Designing an antibody Fv against a DUF488 family protein

A loop arginine, held between two antibody carboxylates and several aromatic rings, marks this site on a DUF488 family protein from the Terrabacteria group.

Target: MTSTQVRVQRVYDTRRADGGARVLVDRVWPRGISKKDLHLDDWNSDVAPSSGLRKWYGHDPGKFAEFRRRYHAELREPNARQALERLLDQARDGVLVLLTATKDVEHSHAAVLADLLQR

Starting antibody: VH: QVQLVQSGAEVKKPGSSVKVSCKASGYTSTNDFISWVRQAPGQGLEYLGIIFPESGEPNYNEKFKGRVTITADKSTSTAYMELSSLRSEDTAVYYCAREDFNEDEYTIDTMVWGQGTMVTVSS VL: DVVMTQSPLSLPVTLGQPASISCRSSQSLVDSFGDSQLYWFQQRPGQSPRRLIYKVSNRDSGVPDRFSGSGSGTDFTLKISRVEAEDVGVYYCMQIRESPDTFGQGTKLEIK

This is the structural model for those sequences.
Amino acid sequence: MTSTQVRVQRVYDTRRADGGARVLVDRVWPRGISKKDLHLDDWNSDVAPSSGLRKWYGHDPGKFAEFRRRYHAELREPNARQALERLLDQARDGVLVLLTATKDVEHSHAAVLADLLQR
Amino acid sequence: QVQLVQSGAEVKKPGSSVKVSCKASGYTSTNDFISWVRQAPGQGLEYLGIIFPESGEPNYNEKFKGRVTITADKSTSTAYMELSSLRSEDTAVYYCAREDFNEDEYTIDTMVWGQGTMVTVSS
Amino acid sequence: DVVMTQSPLSLPVTLGQPASISCRSSQSLVDSFGDSQLYWFQQRPGQSPRRLIYKVSNRDSGVPDRFSGSGSGTDFTLKISRVEAEDVGVYYCMQIRESPDTFGQGTKLEIK
């Protein structure tokens, strides 16, 4: 019944286009990437963590469990929840690729989103 | 500590091309960007473009698109800027700069400049 | 492109006196994190540029505390509390909020 249709990719990991919707989930546009050169279907900046949470986290893997809990709480707020619902709709329509500039993809907000979207 | 060493000065004729190299030595990270900036004599700084060497994808100032080509060779830690169809107004010092970019804070954490390469375009 | 306008373009200063350089952008430099993407550089005669200040007010390592930056949005200021002989050079503001990166015209600081 469930297909694994949600992938996470770093925006700098070359131009792969295997189909599906490509959605940038970062709050700020990636450095050194032209908008003409990045093939996006959507830029969902409202789903990204708040600046306060991001600064507290600092992508410290030892904080990842607490980061996930706080990020889930942020995703319940009206604007972030509405943004998450758009991602859920996109995941139902086929393959969804979440794009992020974050270096440690496995401990990123995009990884948290991918896990949520596959439940 | 990172240092950037650029290739030597060049004298070129109008209509020709020039290729400037920028070699990084010392520690580098996978989030290093190389940007290129020029400065005509007695004038200010002008941005040409930037490259992320891991992907090899450049982004150009539209003013120079079609004449500028920026590349990187990861195996030698060297970036290149080539400017074609040279004109006298292209006479300038050309700088490379290494940016240690923090995508989480959208901040250039450190920035190191090469020594500059004088390119003179004259008949 | 974002236009960066510096004032004054020429700044003669007496040693030991303060100096102030203004930088104005044609549009807001505030990013989605609430930070203004404004940087200050110094270029001493015959040298490559050197960054002094990042994101408005943060001094780079090794930059003397007589240098300070302030402002937000579109209006920014670099101050030198007491000018020293080694401060002679050209000062540039730069933005990275919108591609392409753009610089101000430069302010040439000279000792009277």

That arginine is the target's Arg31. Numbering runs sequentially along each chain; antibody residues are introduced as heavy-chain or light-chain, and the residues they touch belong to the target. Every structure and outcome here is a computer prediction, with nothing measured in a laboratory.

Trial 1. The heavy-chain swaps are Phe33 to Tyr, Pro58 to Lys and Glu103 to Asp. Phe33 rests against Tyr12 and Arg31, Glu103 meets Thr102 and the Lys103 backbone, and Pro58 has no steady partner. Predicted binding is weaker, so the start remains the running best. Tyr33 hydrogen-bonds to Tyr12, Asp103 pairs with Arg10 and Lys58 only grazes the target; these contacts do not explain the loss.

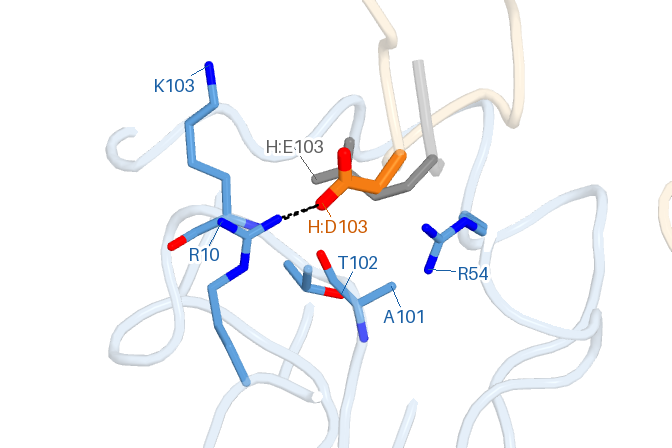
Heavy-chain Glu103 (gray) to Asp (orange), with target Arg10, Arg54, Thr102 and Lys103 (blue). Dashes in these pictures mark polar contacts in a single prediction; some don't hold up in repeat predictions, and the text doesn't count them.

Trial 2. Heavy-chain Asp104 to Pro and Tyr106 to Glu join light-chain Phe33 to His and Ile96 to Pro. Between them, the old residues touch Arg27, Val28, Arg31, Ser51, Arg54 and His59. Predicted binding is far weaker. No reliable complex emerges, perhaps because so much nonpolar packing goes at once.

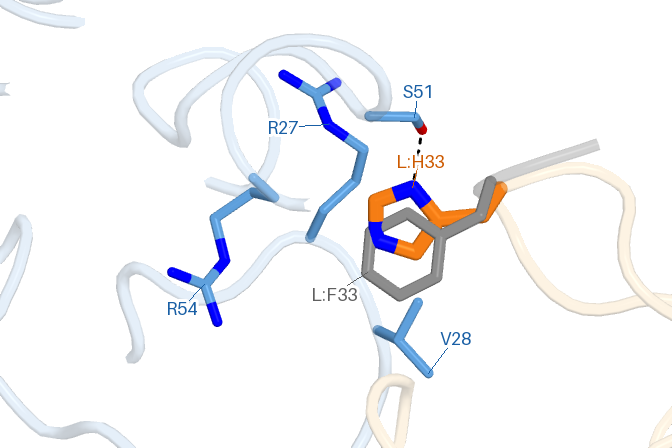
Light-chain Phe33 to His, with target Arg27, Val28, Ser51 and Arg54.

Trial 3. Heavy-chain Glu103 to Met, beside Thr102, accompanies light-chain Ser32 to Met and Ile96 to Tyr. Ser32 hydrogen-bonds to the Arg27 backbone, and Ile96 leans on Arg31. The result is far weaker predicted binding. The antibody cannot be placed with confidence, so lost hydrogen bonds and crowding are only possibilities.

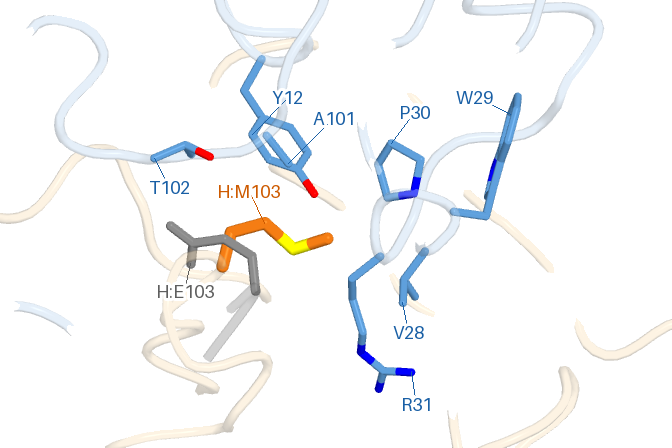
Heavy-chain Glu103 to Met, with target Tyr12, Arg31, Ala101 and Thr102.

Trial 4. Heavy-chain Phe33 to Ala removes the ring beside Tyr12 and Arg31, heavy-chain Glu105 to Asp shortens an unengaged acid, and light-chain Ser32 to Trp replaces a partner of Arg27. Predicted binding is about unchanged, and nothing is kept. The antibody shifts, Ala33 loses contact and Trp32 lies against Val28 and Trp29, so gains may offset losses.

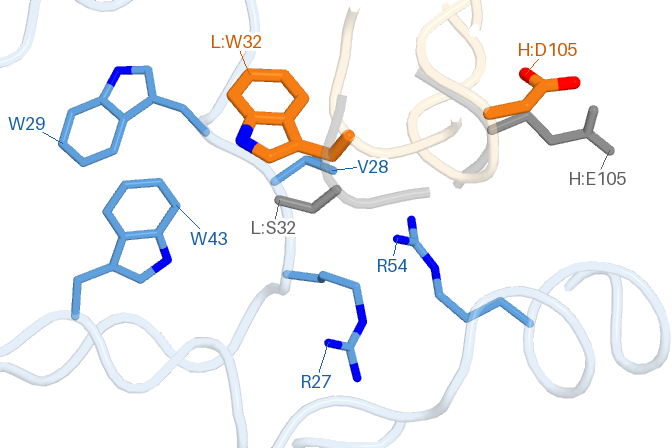
Light-chain Ser32 to Trp and heavy-chain Glu105 to Asp, with target Arg27, Val28, Trp29 and Arg54.

Trial 5. Heavy-chain Asn31 to Asp and Glu57 to Tyr come with light-chain Ser99 to Ala. Only Asn31 has a steady contact, a hydrogen bond to Arg10. Predicted binding holds level, leaving the running best in place. Asp31 now touches Lys103 and Tyr57 reaches Thr14 and Ile33, possibly compensating for the lost bond.

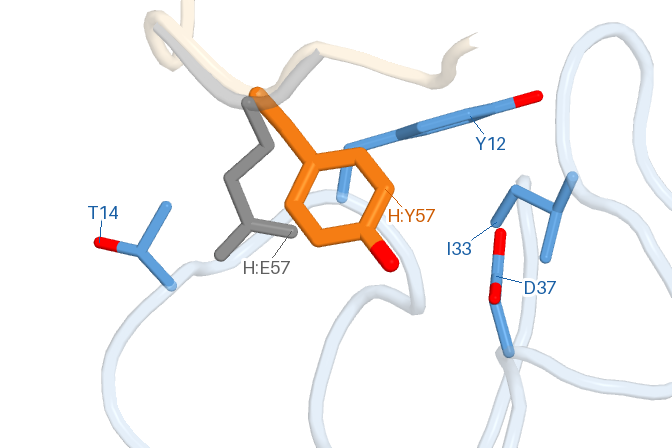
Heavy-chain Glu57 to Tyr, the old binder overlaid on the new pose, with target Tyr12, Thr14 and Ile33.

Trial 6. The heavy-chain swaps are Glu57 to Ser, Phe101 to Tyr and Asp104 to Tyr. Glu57 is unengaged, Phe101 lies against Arg31, and Asp104 hydrogen-bonds to His59 and, through its backbone, Arg54. Predicted binding is stronger, and this becomes the running best. Tyr104 keeps the backbone bond and spreads over Arg54, Gly58, His59 and Thr102, while Tyr101 stays on Arg31. Broader packing plausibly helps, though no swap is isolated.

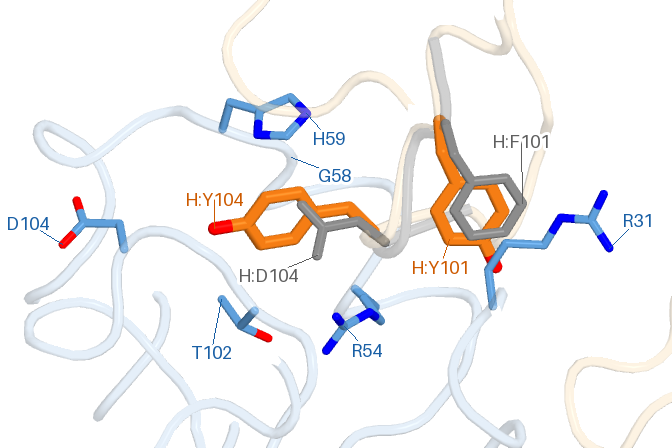
Heavy-chain Asp104 to Tyr and Phe101 to Tyr, with target Arg31, Arg54, Gly58, His59 and Thr102.

Trial 7. Heavy-chain Phe33 to Tyr, Phe52 to His and Glu99 to Asp alter two rings on Tyr12 and an acid paired with Arg31. Binding is predicted to be far weaker. Those contacts survive, and Tyr33 adds hydrogen bonds, although heavy-chain Glu62 loses its salt bridge to Lys36. The size of the drop is not readily explained.

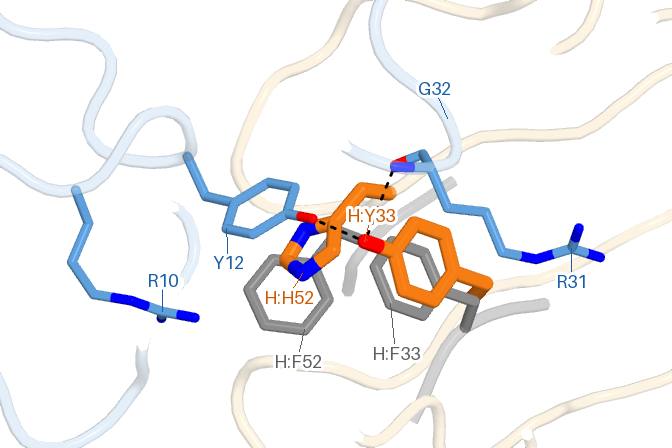
Heavy-chain Phe33 to Tyr and Phe52 to His, with target Tyr12, Arg31 and Gly32.

Trial 8. Heavy-chain Glu105 to Asp joins light-chain Ser32 to Asn and Phe33 to Asp. Glu105 now touches Lys55, Ser32 touches Arg27, and Phe33 covers Val28, Ser51, Arg54 and Lys55. Stronger predicted binding carries all three forward. Asp33 forms a salt bridge with Arg54, and Asn32 hydrogen-bonds to Ser45 and the Arg27 backbone. Polar partners seem to suit this basic patch.

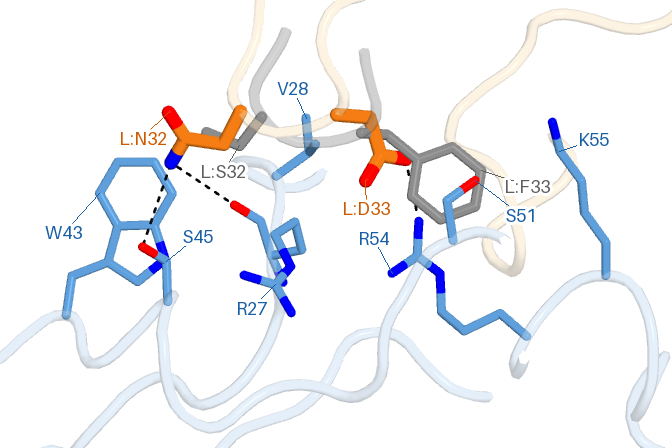
Light-chain Phe33 to Asp and Ser32 to Asn, with target Arg27, Val28, Ser45 and Arg54.

Trial 9. Heavy-chain Thr30 to Asp, Ser57 to Gly and Glu103 to Asp accompany light-chain Asn32 to Ile. Thr30 and Glu103 hydrogen-bond to Lys103, Ser57 brushes Tyr12, and Asn32 bonds to Arg27 and Ser45. Predicted binding comes out weaker. Ile32 cannot replace the amide's hydrogen bonds, and Asp103, though bonded to His59 and Thr102, approaches the like-charged Asp26. Either could contribute.

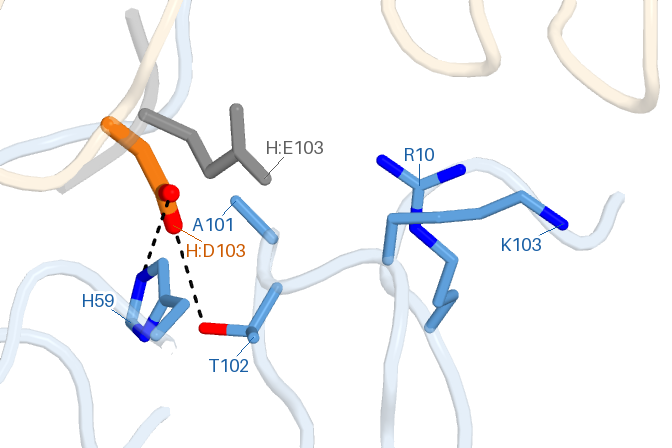
Heavy-chain Glu103 to Asp, with target His59, Thr102 and Lys103.

Trial 10. Heavy-chain Ser55 to Tyr and Tyr101 to Trp come with light-chain Asp33 to Pro. The old residues engage Tyr12, Arg31 and Arg54, respectively. This gives weaker predicted binding. Tyr55 spreads onto Arg10 and Asp13, but Trp101 lacks tyrosine's hydrogen bond to the Arg31 backbone and Pro33 gives up the salt bridge. The polar losses probably outweigh the added packing.

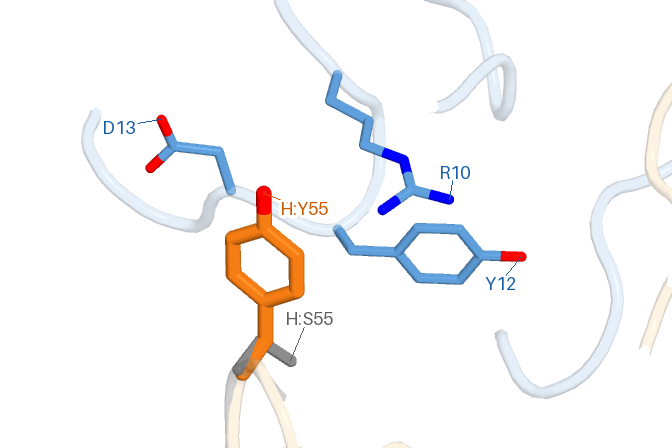
Heavy-chain Ser55 to Tyr, with target Arg10, Tyr12 and Asp13.

Trial 11. Heavy-chain Phe52 to Leu, Pro58 to Arg and Tyr106 to Arg join light-chain Asp101 to Lys. Phe52 touches Tyr12, Pro58 skims Asp37, Tyr106 covers Arg27 and Val28, and Asp101 pairs with Arg31. Predicted binding is weaker. Arg106 lets go of Arg27, and Lys101 puts positive charge beside Arg31, likely turning attraction into repulsion.

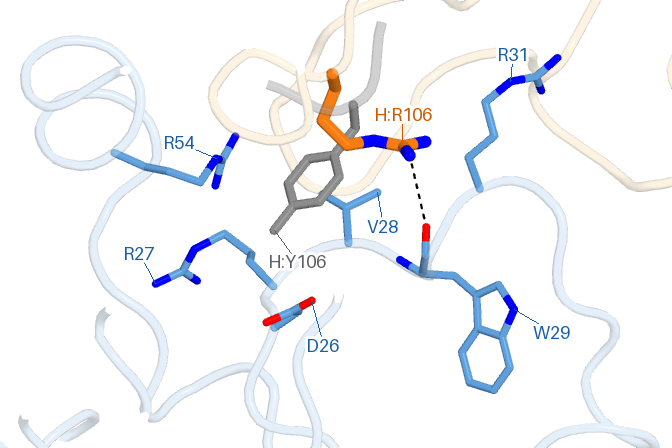
Heavy-chain Tyr106 to Arg, with target Arg27, Val28 and Trp29.

Trial 12. Heavy-chain Glu103 to Asp and Tyr104 to Pro accompany light-chain Asp101 to Tyr. The old residues bond to Lys103, Arg54 and Arg31, respectively. Far weaker predicted binding follows. Asp103 turns to His59, Pro104 moves to Asp26 and Ala101 without the backbone bond to Arg54, and the new tyrosine hardly reaches Arg31. Losing bonds to both arginines is a likely cause.

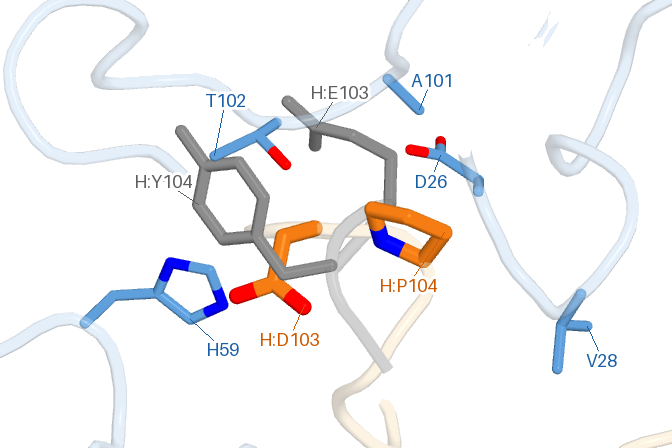
Heavy-chain Tyr104 to Pro and Glu103 to Asp, the old binder overlaid on the new pose, with target Asp26, His59 and Ala101.

Trial 13. Heavy-chain Tyr101 to Asp and Tyr104 to Phe come with light-chain Ile96 to Gln. Tyr101 and Ile96 press on Arg31, and Tyr104 on His59 and Thr102. The prediction is weaker binding. Phe104 gains Tyr57 and Phe67, and Gln96 still touches Arg31, but the new aspartate scarcely does. Losing a ring and hydrogen bond there may be the main cost.

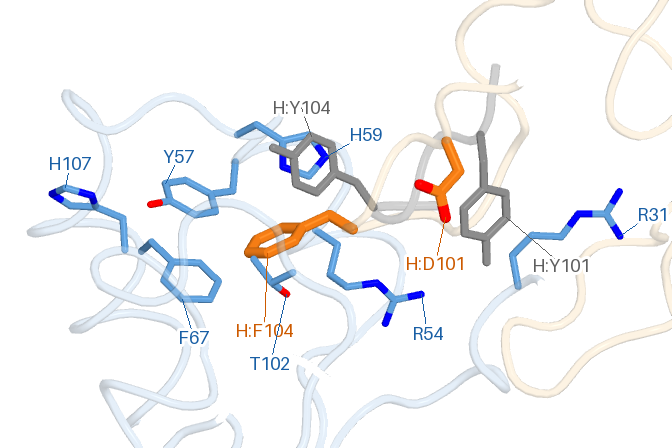
Heavy-chain Tyr104 to Phe and Tyr101 to Asp, with target Arg31, Tyr57, His59 and Phe67.

Trial 14. The heavy-chain swaps are Thr30 to Arg, Ile50 to Thr, Phe52 to Leu and Glu103 to Asp. Thr30 and Glu103 bond to Lys103, Ile50 touches Arg31, and Phe52 touches Tyr12. Predicted binding is stronger, and all four are kept. Asp103 holds the Lys103 backbone and adds a hydrogen bond to His59, Leu52 stays on Tyr12, and Arg30 and Thr50 make little contact. Heavy-chain Glu54 gains salt bridges to Arg10 and Lys103, so the benefit may be partly indirect.

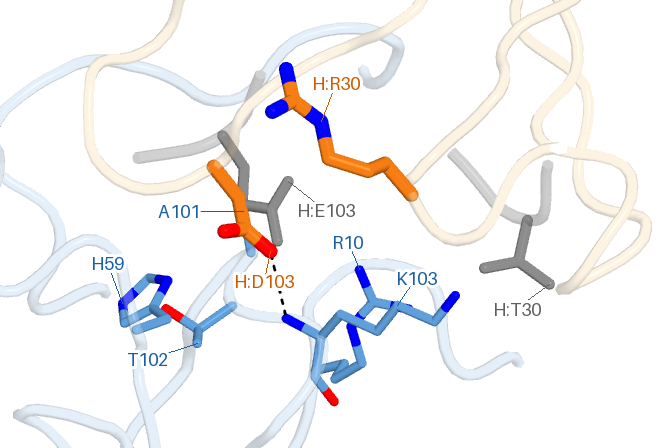
Heavy-chain Glu103 to Asp and Thr30 to Arg, with target Arg10, His59, Thr102 and Lys103.

Trial 15. Heavy-chain Phe33 to Ile and Asp103 to Lys join light-chain Ile96 to Arg. Phe33 meets Tyr12 and Arg31, Asp103 bonds to His59 and Lys103, and Ile96 grazes Arg31. Predicted binding becomes far weaker. The antibody shifts, the new lysine finds no partner, Arg96 sits against Arg31, and heavy-chain Glu54 loses its salt bridges. This basic surface probably repels the added charges.

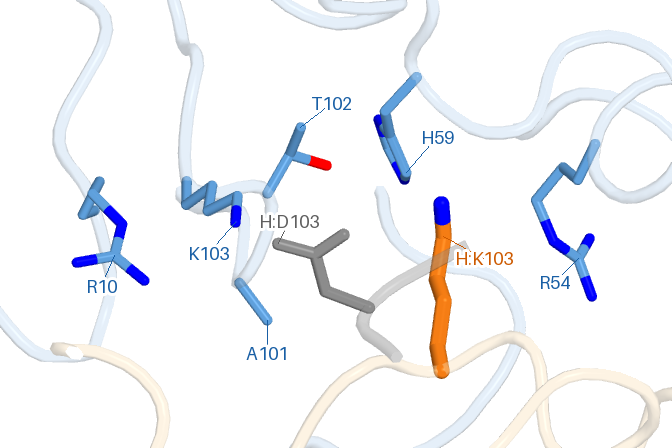
Heavy-chain Asp103 to Lys, with target Arg10, Arg54, His59 and Lys103.

The overall best is the design from trial 14, which also carries the swaps of trials 6 and 8. Its predicted binding is far stronger than the start's, with a confidently modelled interface.

Final antibody: VH: QVQLVQSGAEVKKPGSSVKVSCKASGYTSRNDFISWVRQAPGQGLEYLGTILPESGSPNYNEKFKGRVTITADKSTSTAYMELSSLRSEDTAVYYCAREDYNDYDYTIDTMVWGQGTMVTVSS VL: DVVMTQSPLSLPVTLGQPASISCRSSQSLVDNDGDSQLYWFQQRPGQSPRRLIYKVSNRDSGVPDRFSGSGSGTDFTLKISRVEAEDVGVYYCMQIRESPDTFGQGTKLEIK

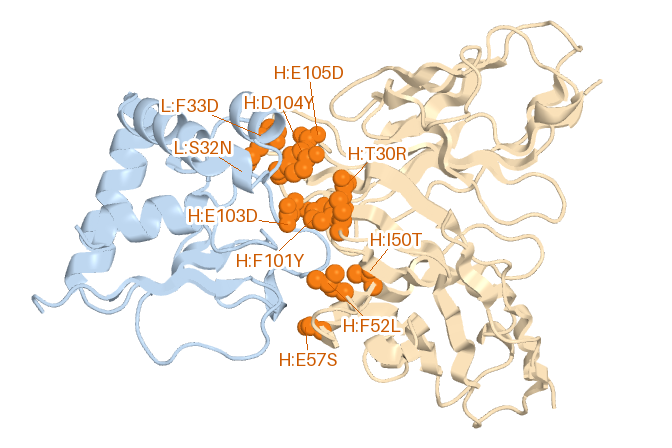
The final complex, with the target pale blue, the binder pale orange and side chains changed from the start as orange spheres.

The predictions favor surrounding target Arg31 with acids, at heavy-chain Glu99 and light-chain Asp101, and with rings, at heavy-chain Tyr101 and Phe33, although one variant loses Phe33 without net cost. Around target Arg27, Arg54 and His59, they favor heavy-chain tyrosines at 104 and 106, with a light-chain amide at 32 and acid at 33. Heavy-chain acids at 54 and 103 suit the patch around target Arg10 and Lys103, though Asp103 appears in both winning and losing combinations.

They disfavor positive charge beside target Arg31, prolines at loop contacts, and trading hydrogen bonds or salt bridges for bulk. Every variant replacing light-chain Ile96 or placing Tyr at heavy-chain 33 also fares worse. Because the swaps always come in groups, each preference remains an inference.